Scientist: The target is vitamin K epoxide reductase from Cyanobacteriota, and the design is a 92-residue minibinder. The site combines loops with parts of helices.

Target sequence: MKSTTIIWSLAAVVTALGTVAYAQQQAPIPSGLTSNSLVSQGRNSQISTNSGAAETALAEHLKQRGAKMYGAYWCPYCTRQKELFGRQAFSQITYIECDPRGENGRPDLCRQANVDGFPTWEINGQQYKGMQTLNQLADISGYKGSRNFRSQ

Starting binder: QGFFFLARDYPRLLDGAAAGSEEAEEQLRYLEEQYERYLDYRLAQVPEEEDEDFLEEIMAKFRRYNPNASEYHLERFREFVRRQIRRYRRRQ

This is the structural model for those sequences.
Amino acid sequence: MKSTTIIWSLAAVVTALGTVAYAQQQAPIPSGLTSNSLVSQGRNSQISTNSGAAETALAEHLKQRGAKMYGAYWCPYCTRQKELFGRQAFSQITYIECDPRGENGRPDLCRQANVDGFPTWEINGQQYKGMQTLNQLADISGYKGSRNFRSQ
Amino acid sequence: QGFFFLARDYPRLLDGAAAGSEEAEEQLRYLEEQYERYLDYRLAQVPEEEDEDFLEEIMAKFRRYNPNASEYHLERFREFVRRQIRRYRRRQ
Repeated sequence: MKSTTIIWSLAAVVTALGTVAYAQQQAPIPSGLTSNSLVSQGRNSQISTNSGAAETALAEHLKQRGAKMYGAYWCPYCTRQKELFGRQAFSQITYIECDPRGENGRPDLCRQANVDGFPTWEINGQQYKGMQTLNQLADISGYKGSRNFRSQ
Repeated sequence: QGFFFLARDYPRLLDGAAAGSEEAEEQLRYLEEQYERYLDYRLAQVPEEEDEDFLEEIMAKFRRYNPNASEYHLERFREFVRRQIRRYRRRQ
């Protein structure tokens, strides 16, 4: 195991692949978009993905636990979070729109919760800042069902 | 993680744009547009007389997420935030 030199070469390759590993904690800006495309996708756009059974079951569990997601319609990480659930599952999530220009906006609820960034999850009386993977939400909420999520 | 980490990319995107990367320029414009909307949300809850305290709060968070940021990065971000604060107040 004398791979120090090989590690340097593999480190360059791993750095390229390592950006993928870091991206789960630091969700990247959606790629390939122009300013017009980003504005279009950042608005209160329709969720383009569908839900599987696992996403639906997790969303139902989160709703039963009184979980909330605070967000803004223009926030790309909020959009990415919604797409992880898919259209059907996210429709069950208690979503609070913090921008008064958004549909059914409730900036008063976001102020009361001291939300200073998006998305913010509130689960079991605790706040979790930023987008969460579905596995993270399952862990946080004590979900015991299937984890066969379509994608992460 | 999500929204706060967009500001974490600011130094890298500034450097990429200065080097002529069109991708970095596009991502920087996108980051600035989203951060402007974030600042509008926060400033609605900040009295105008507290704008300098708010700027320093934002800069403290920026430094925390960018511990290796140069003075150039810090000043460019500060100018960006200060500019957006002034734009917000003009609209009020």

What kind of evidence is there?

Colleague: Every structure and binding outcome here comes from computational prediction, not measurement. Each mutant is compared with the reference, the best design so far.

Scientist: What does Asp9Phe do in the binder's first helix?

Colleague: It outperforms the start in silico and becomes the reference. Aspartate has no stable partner, whereas phenylalanine rests on the target's Ile29 and Pro30, a nonpolar patch that probably prefers a hydrophobic neighbour. The binder shifts: its Arg12 reaches target Ile29 and the Ala27 backbone, while its Tyr30 leaves target Pro76.

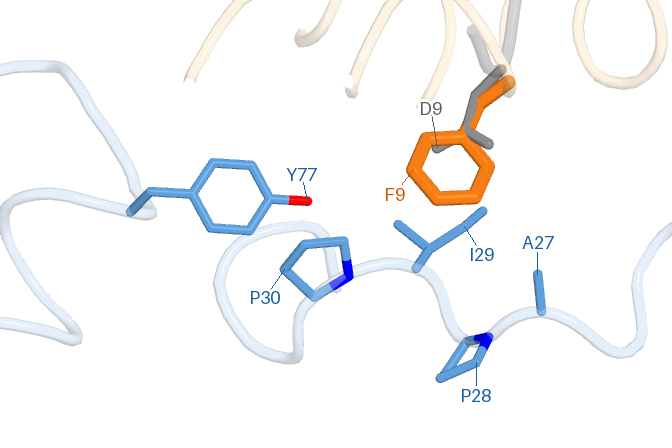
Asp9Phe near target Ile29 and Pro30, with the old binder overlaid on the new pose, the old side chain gray, the new one orange and target residues blue. Throughout, dashed lines are the polar contacts of just the one model drawn; the discussion ignores those that don't recur across predictions.

Scientist: And Gln27Leu, in the second helix?

Colleague: Predicted affinity decreases. Glutamine only grazes the target, while leucine lies against its Leu33, Thr34 and Leu38. However, the binder moves, separating its Leu6 from target Pro76 and its Arg12 from target Ala27 and Ile29. Those losses may outweigh the local gain.

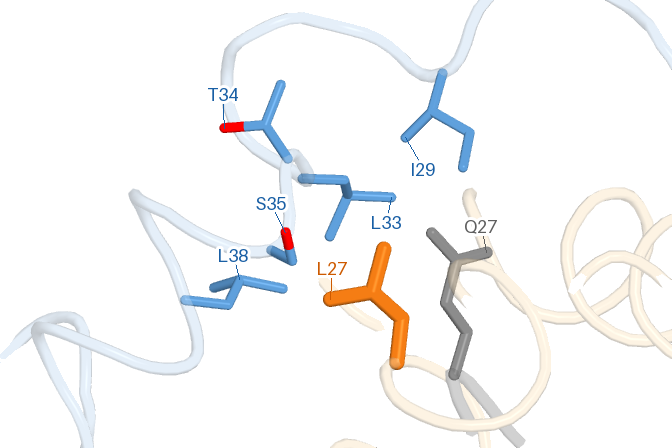
Gln27Leu beside target Leu33, Thr34 and Leu38.

Scientist: What about Tyr30Gln, one turn along?

Colleague: It scores about level with the reference, which stays. The ring's contacts with target Leu33 and Leu38 give way to glutamine's with Val39. In the shifted pose, binder Gln34 meets target Pro76, perhaps compensating.

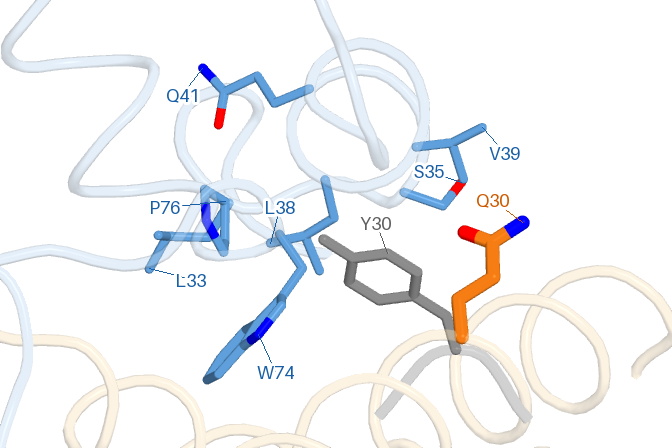
Tyr30Gln with target Leu33, Leu38 and Val39.

Scientist: And a charge there, Tyr30Glu?

Colleague: Predicted affinity is again essentially unchanged. Glutamate touches target Ser35 and Leu38, and binder Leu31 takes over the contact with target Leu33. The aromatic ring appears dispensable here, though the reference keeps it.

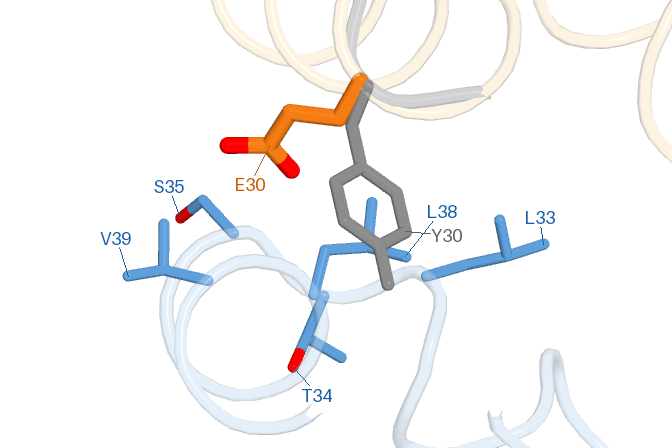
Tyr30Glu near target Ser35 and Leu38, with the old binder overlaid on the new pose.

Scientist: How does Tyr41His fare, farther down that helix?

Colleague: It scores far below the reference. Tyrosine nestles among the target's Cys98, Cys110, Val115 and Phe118 and hydrogen-bonds to the Val115 backbone. The mutant cannot be placed reliably, so its contacts are unknown. Histidine may be too polar for this largely hydrophobic pocket.

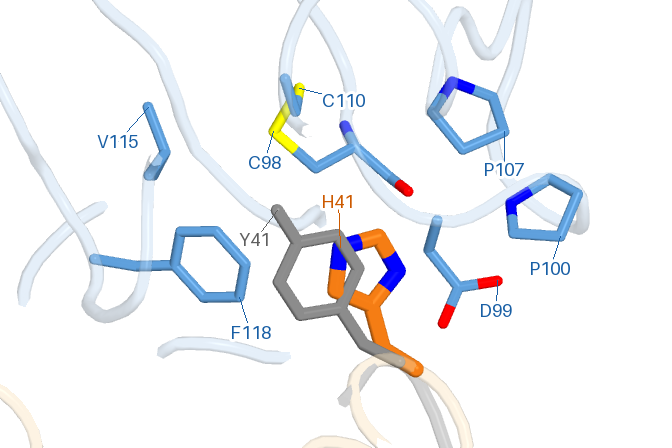
Tyr41His overlaid on the reference pose, among target Cys98, Cys110, Val115 and Phe118.

Scientist: What happens with Gln34Tyr, in the middle of the second helix?

Colleague: The modelled interaction gets weaker. Glutamine just brushes target Trp74, whereas tyrosine contacts Leu38, Trp74 and Pro76 and hydrogen-bonds to Gln41. Binder Arg12 also gains a hydrogen bond to the target's Gln26 backbone. These added contacts don't explain the decline.

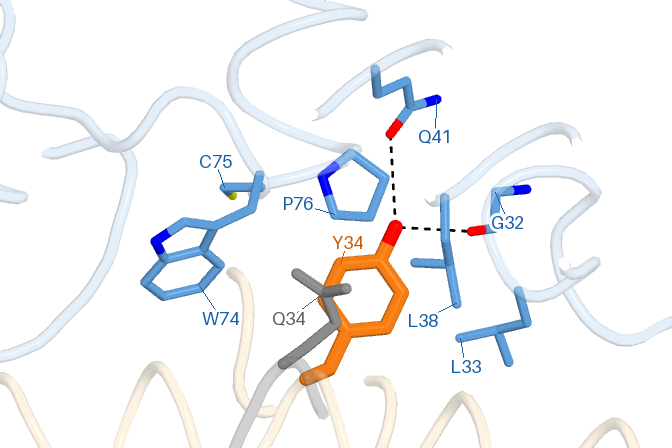
Gln34Tyr with target Leu38, Gln41, Trp74 and Pro76.

Scientist: Back at binder position 41, what of Tyr41Glu?

Colleague: It underperforms badly in silico. No dependable pose emerges to show what replaces tyrosine's contacts. Burying a carboxylate between the target's cysteines and Phe118 would plausibly be costly, since charged groups prefer water.

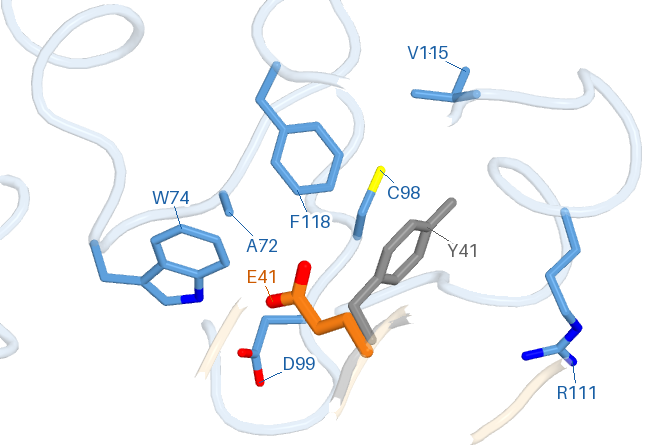
Tyr41Glu overlaid on the reference pose, near target Cys98, Val115 and Phe118.

Scientist: And at binder position 34, Gln34Ile?

Colleague: Predicted affinity increases, so this swap joins Asp9Phe in the reference. Glutamine's glancing touch on target Trp74 is replaced by isoleucine sitting against Pro76. A compact nonpolar side chain seems to suit that proline ring, while the bulkier tyrosine reaches it without benefit.

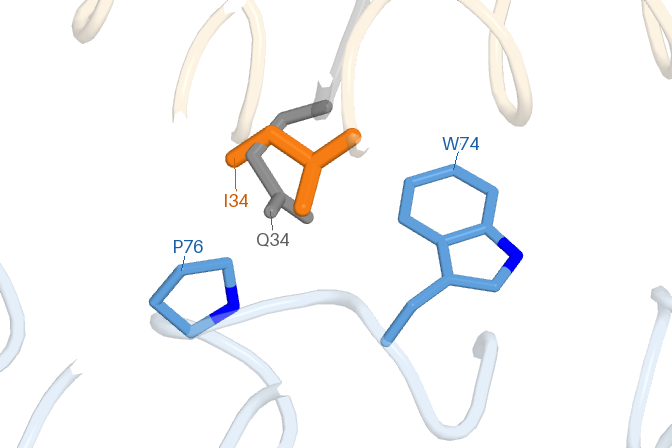
Gln34Ile beside target Trp74 and Pro76.

Scientist: What does Arg37Val do, a turn later?

Colleague: This mutant is expected to be a much weaker binder. Arginine lies along target Trp74, though close to the like-charged Arg101. Valine removes that potential repulsion, yet the binder's placement becomes uncertain. The long side chain's reach to the tryptophan probably matters more.

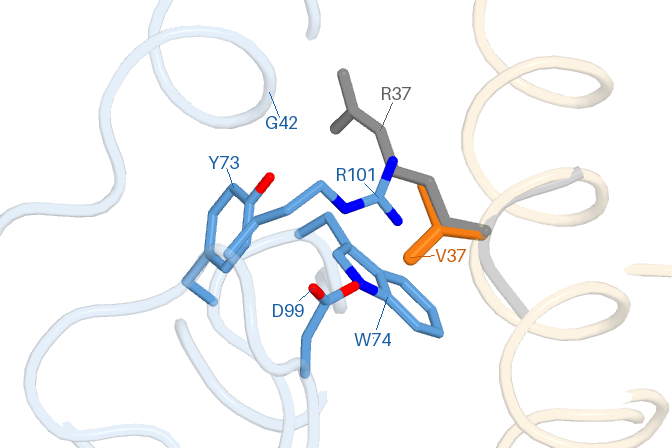
Arg37Val overlaid on the reference pose, near target Trp74 and Arg101.

Scientist: And next door, Tyr38Gln?

Colleague: Predicted affinity decreases sharply. Both side chains touch target Trp74, but only tyrosine hydrogen-bonds to the Asp116 backbone. The binder also moves, its Gln1 losing target Tyr77 and Met131, and its Phe3 losing Trp74. The rigid ring and its hydroxyl may hold the wider interface in register.

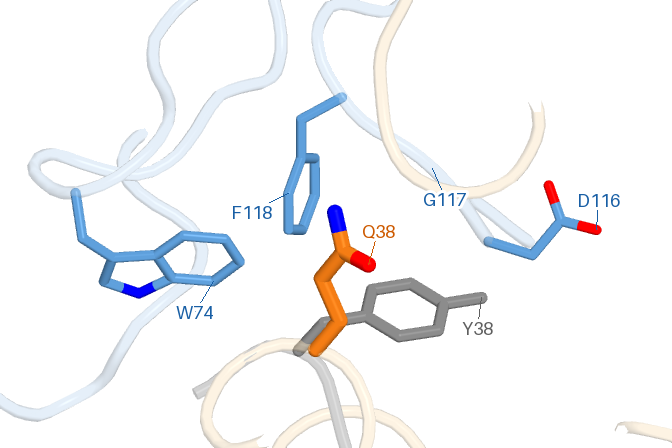
Tyr38Gln with target Trp74 and Asp116.

Scientist: How does Gln27Glu compare?

Colleague: It roughly ties the reference in silico. Instead of skimming target Ile29 and Leu33, the side chain meets Ser35 and Val39 in an altered pose. Binder Glu26 gains a salt bridge to target Arg43, possibly offsetting lost contacts with the target's Leu33 and Gln25 backbone.

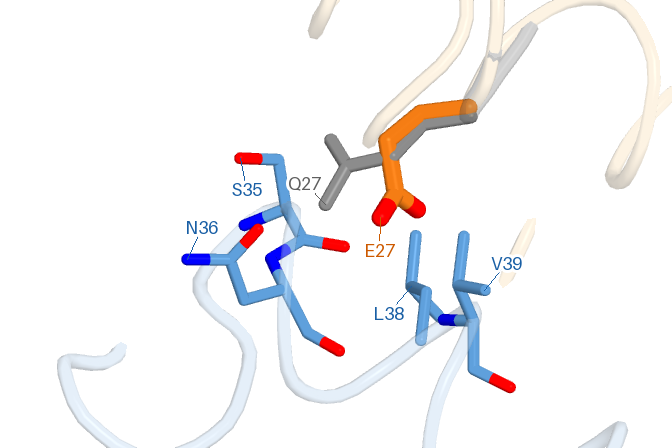
Gln27Glu near target Ser35 and Val39, with the old binder overlaid on the new pose.

Scientist: What about Leu13Phe, in the first helix?

Colleague: The modelled interaction stays about as strong. Leucine already touches target Ile29, and phenylalanine extends to Leu33 too. The extra hydrophobic surface brings no evident advantage, so leucine remains.

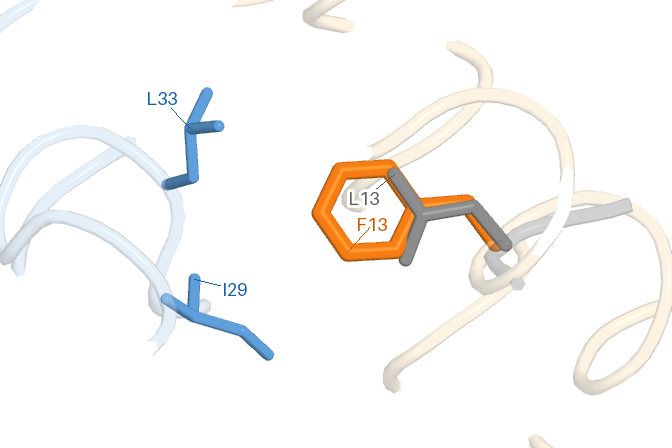
Leu13Phe beside target Ile29 and Leu33.

Scientist: And Tyr41Ile, in the second?

Colleague: It scores on a par with the reference, which keeps tyrosine. Isoleucine retains target Phe118 but trades the cysteines and Val115, hydrogen bond included, for Trp74 and Asp99. Binder Asp40 gains a salt bridge to target Arg101, while contacts with target Gln25 and Pro76 drop away. Taken with histidine and glutamate, this suggests that hydrophobic character counts for more here than the hydroxyl.

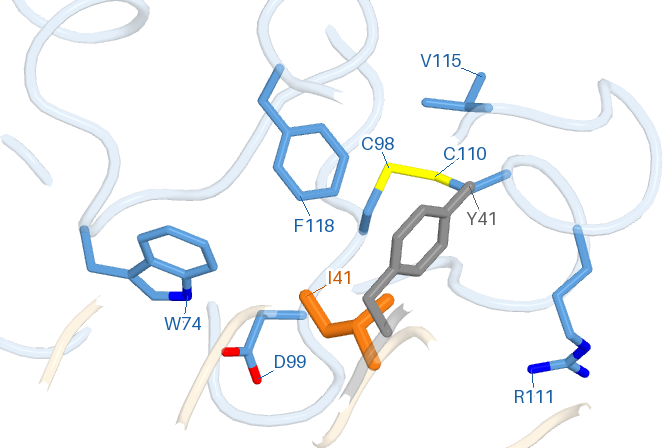
Tyr41Ile among target Trp74, Asp99 and Phe118.

Scientist: What comes of Gln27Thr?

Colleague: Predicted affinity hardly moves. Threonine turns a faint contact with target Leu33 into closer packing and a hydrogen bond to its backbone, while binder Arg12 loses its bond to target Gln25. The effects may cancel, and glutamine stays.

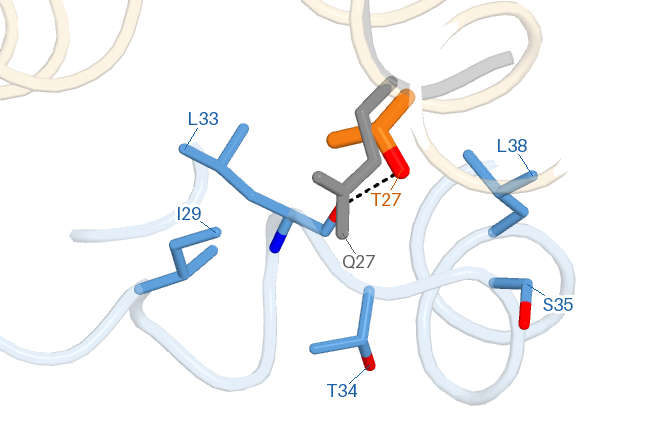
Gln27Thr near target Ile29 and Leu33.

Scientist: And Phe9Leu, in the first helix?

Colleague: It is expected to bind about equally well, so phenylalanine stays. Leucine holds target Ile29 but not Pro30. Binder Tyr30 gains target Val39, while binder Leu6 and Arg12 lose target Leu33 and Gln25, respectively. A nonpolar side chain apparently serves here without being aromatic.

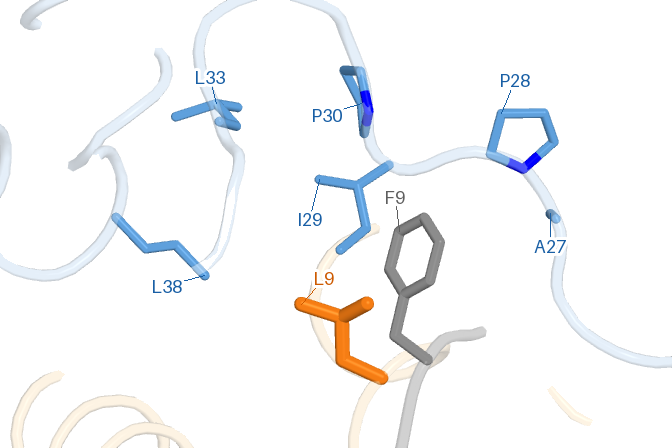
Phe9Leu beside target Ile29 and Pro30.

Scientist: What does Phe5Ser do, a turn earlier?

Colleague: The modelled interaction gets stronger, and the swap is carried forward. Phenylalanine leans on target Tyr77, whereas serine hydrogen-bonds to it. A small polar partner may suit that tyrosine better, even though binder Arg12 loses its bond to the target's Gln25 backbone.

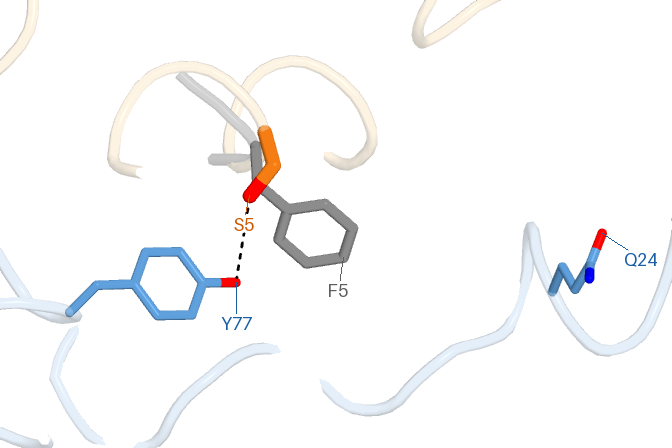
Phe5Ser with target Gln24 and Tyr77.

Scientist: Which design ranks highest overall?

Colleague: Phe5Ser/Asp9Phe/Gln34Ile, which scores far above the start and has a confidently predicted interface.

Its sequence: QGFFSLARFYPRLLDGAAAGSEEAEEQLRYLEEIYERYLDYRLAQVPEEEDEDFLEEIMAKFRRYNPNASEYHLERFREFVRRQIRRYRRRQ

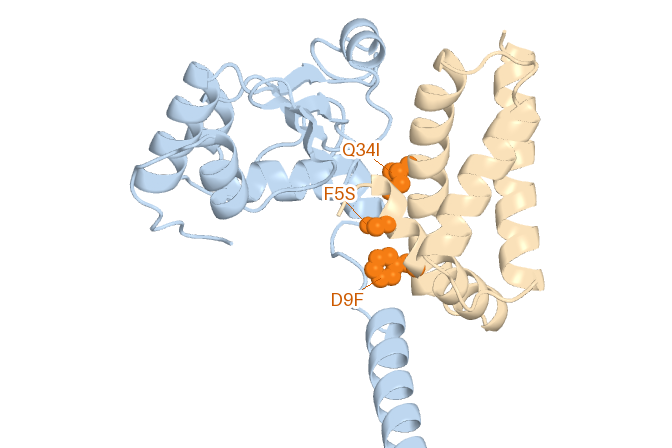
The whole final complex, with the target pale blue, the binder pale orange and the Phe5Ser/Asp9Phe/Gln34Ile side chains as orange spheres.

Scientist: So what does this target want from a binder?

Colleague: The predictions favor a second helix anchored around the target's Trp74 and its loop from Val115 to Phe118. On the binder, that means the long Arg37, Tyr38 with its hydrogen bond to the target backbone, and tyrosine or isoleucine at 41. Binder Gln1 and Phe3 add backbone bonds to target Met131 and Phe118, though no swap tests them.

Around that core, the predictions favor a hydrophobic residue at binder position 9 against target Ile29, isoleucine at 34 against target Pro76, and serine at 5 bonding to target Tyr77. Binder positions 13, 27 and 30 look more tolerant. The binder residues to avoid are histidine or glutamate at 41, valine at 37 and glutamine at 38. Leucine at 27 and tyrosine at 34 are also disfavored: both add local contacts yet lower predicted affinity.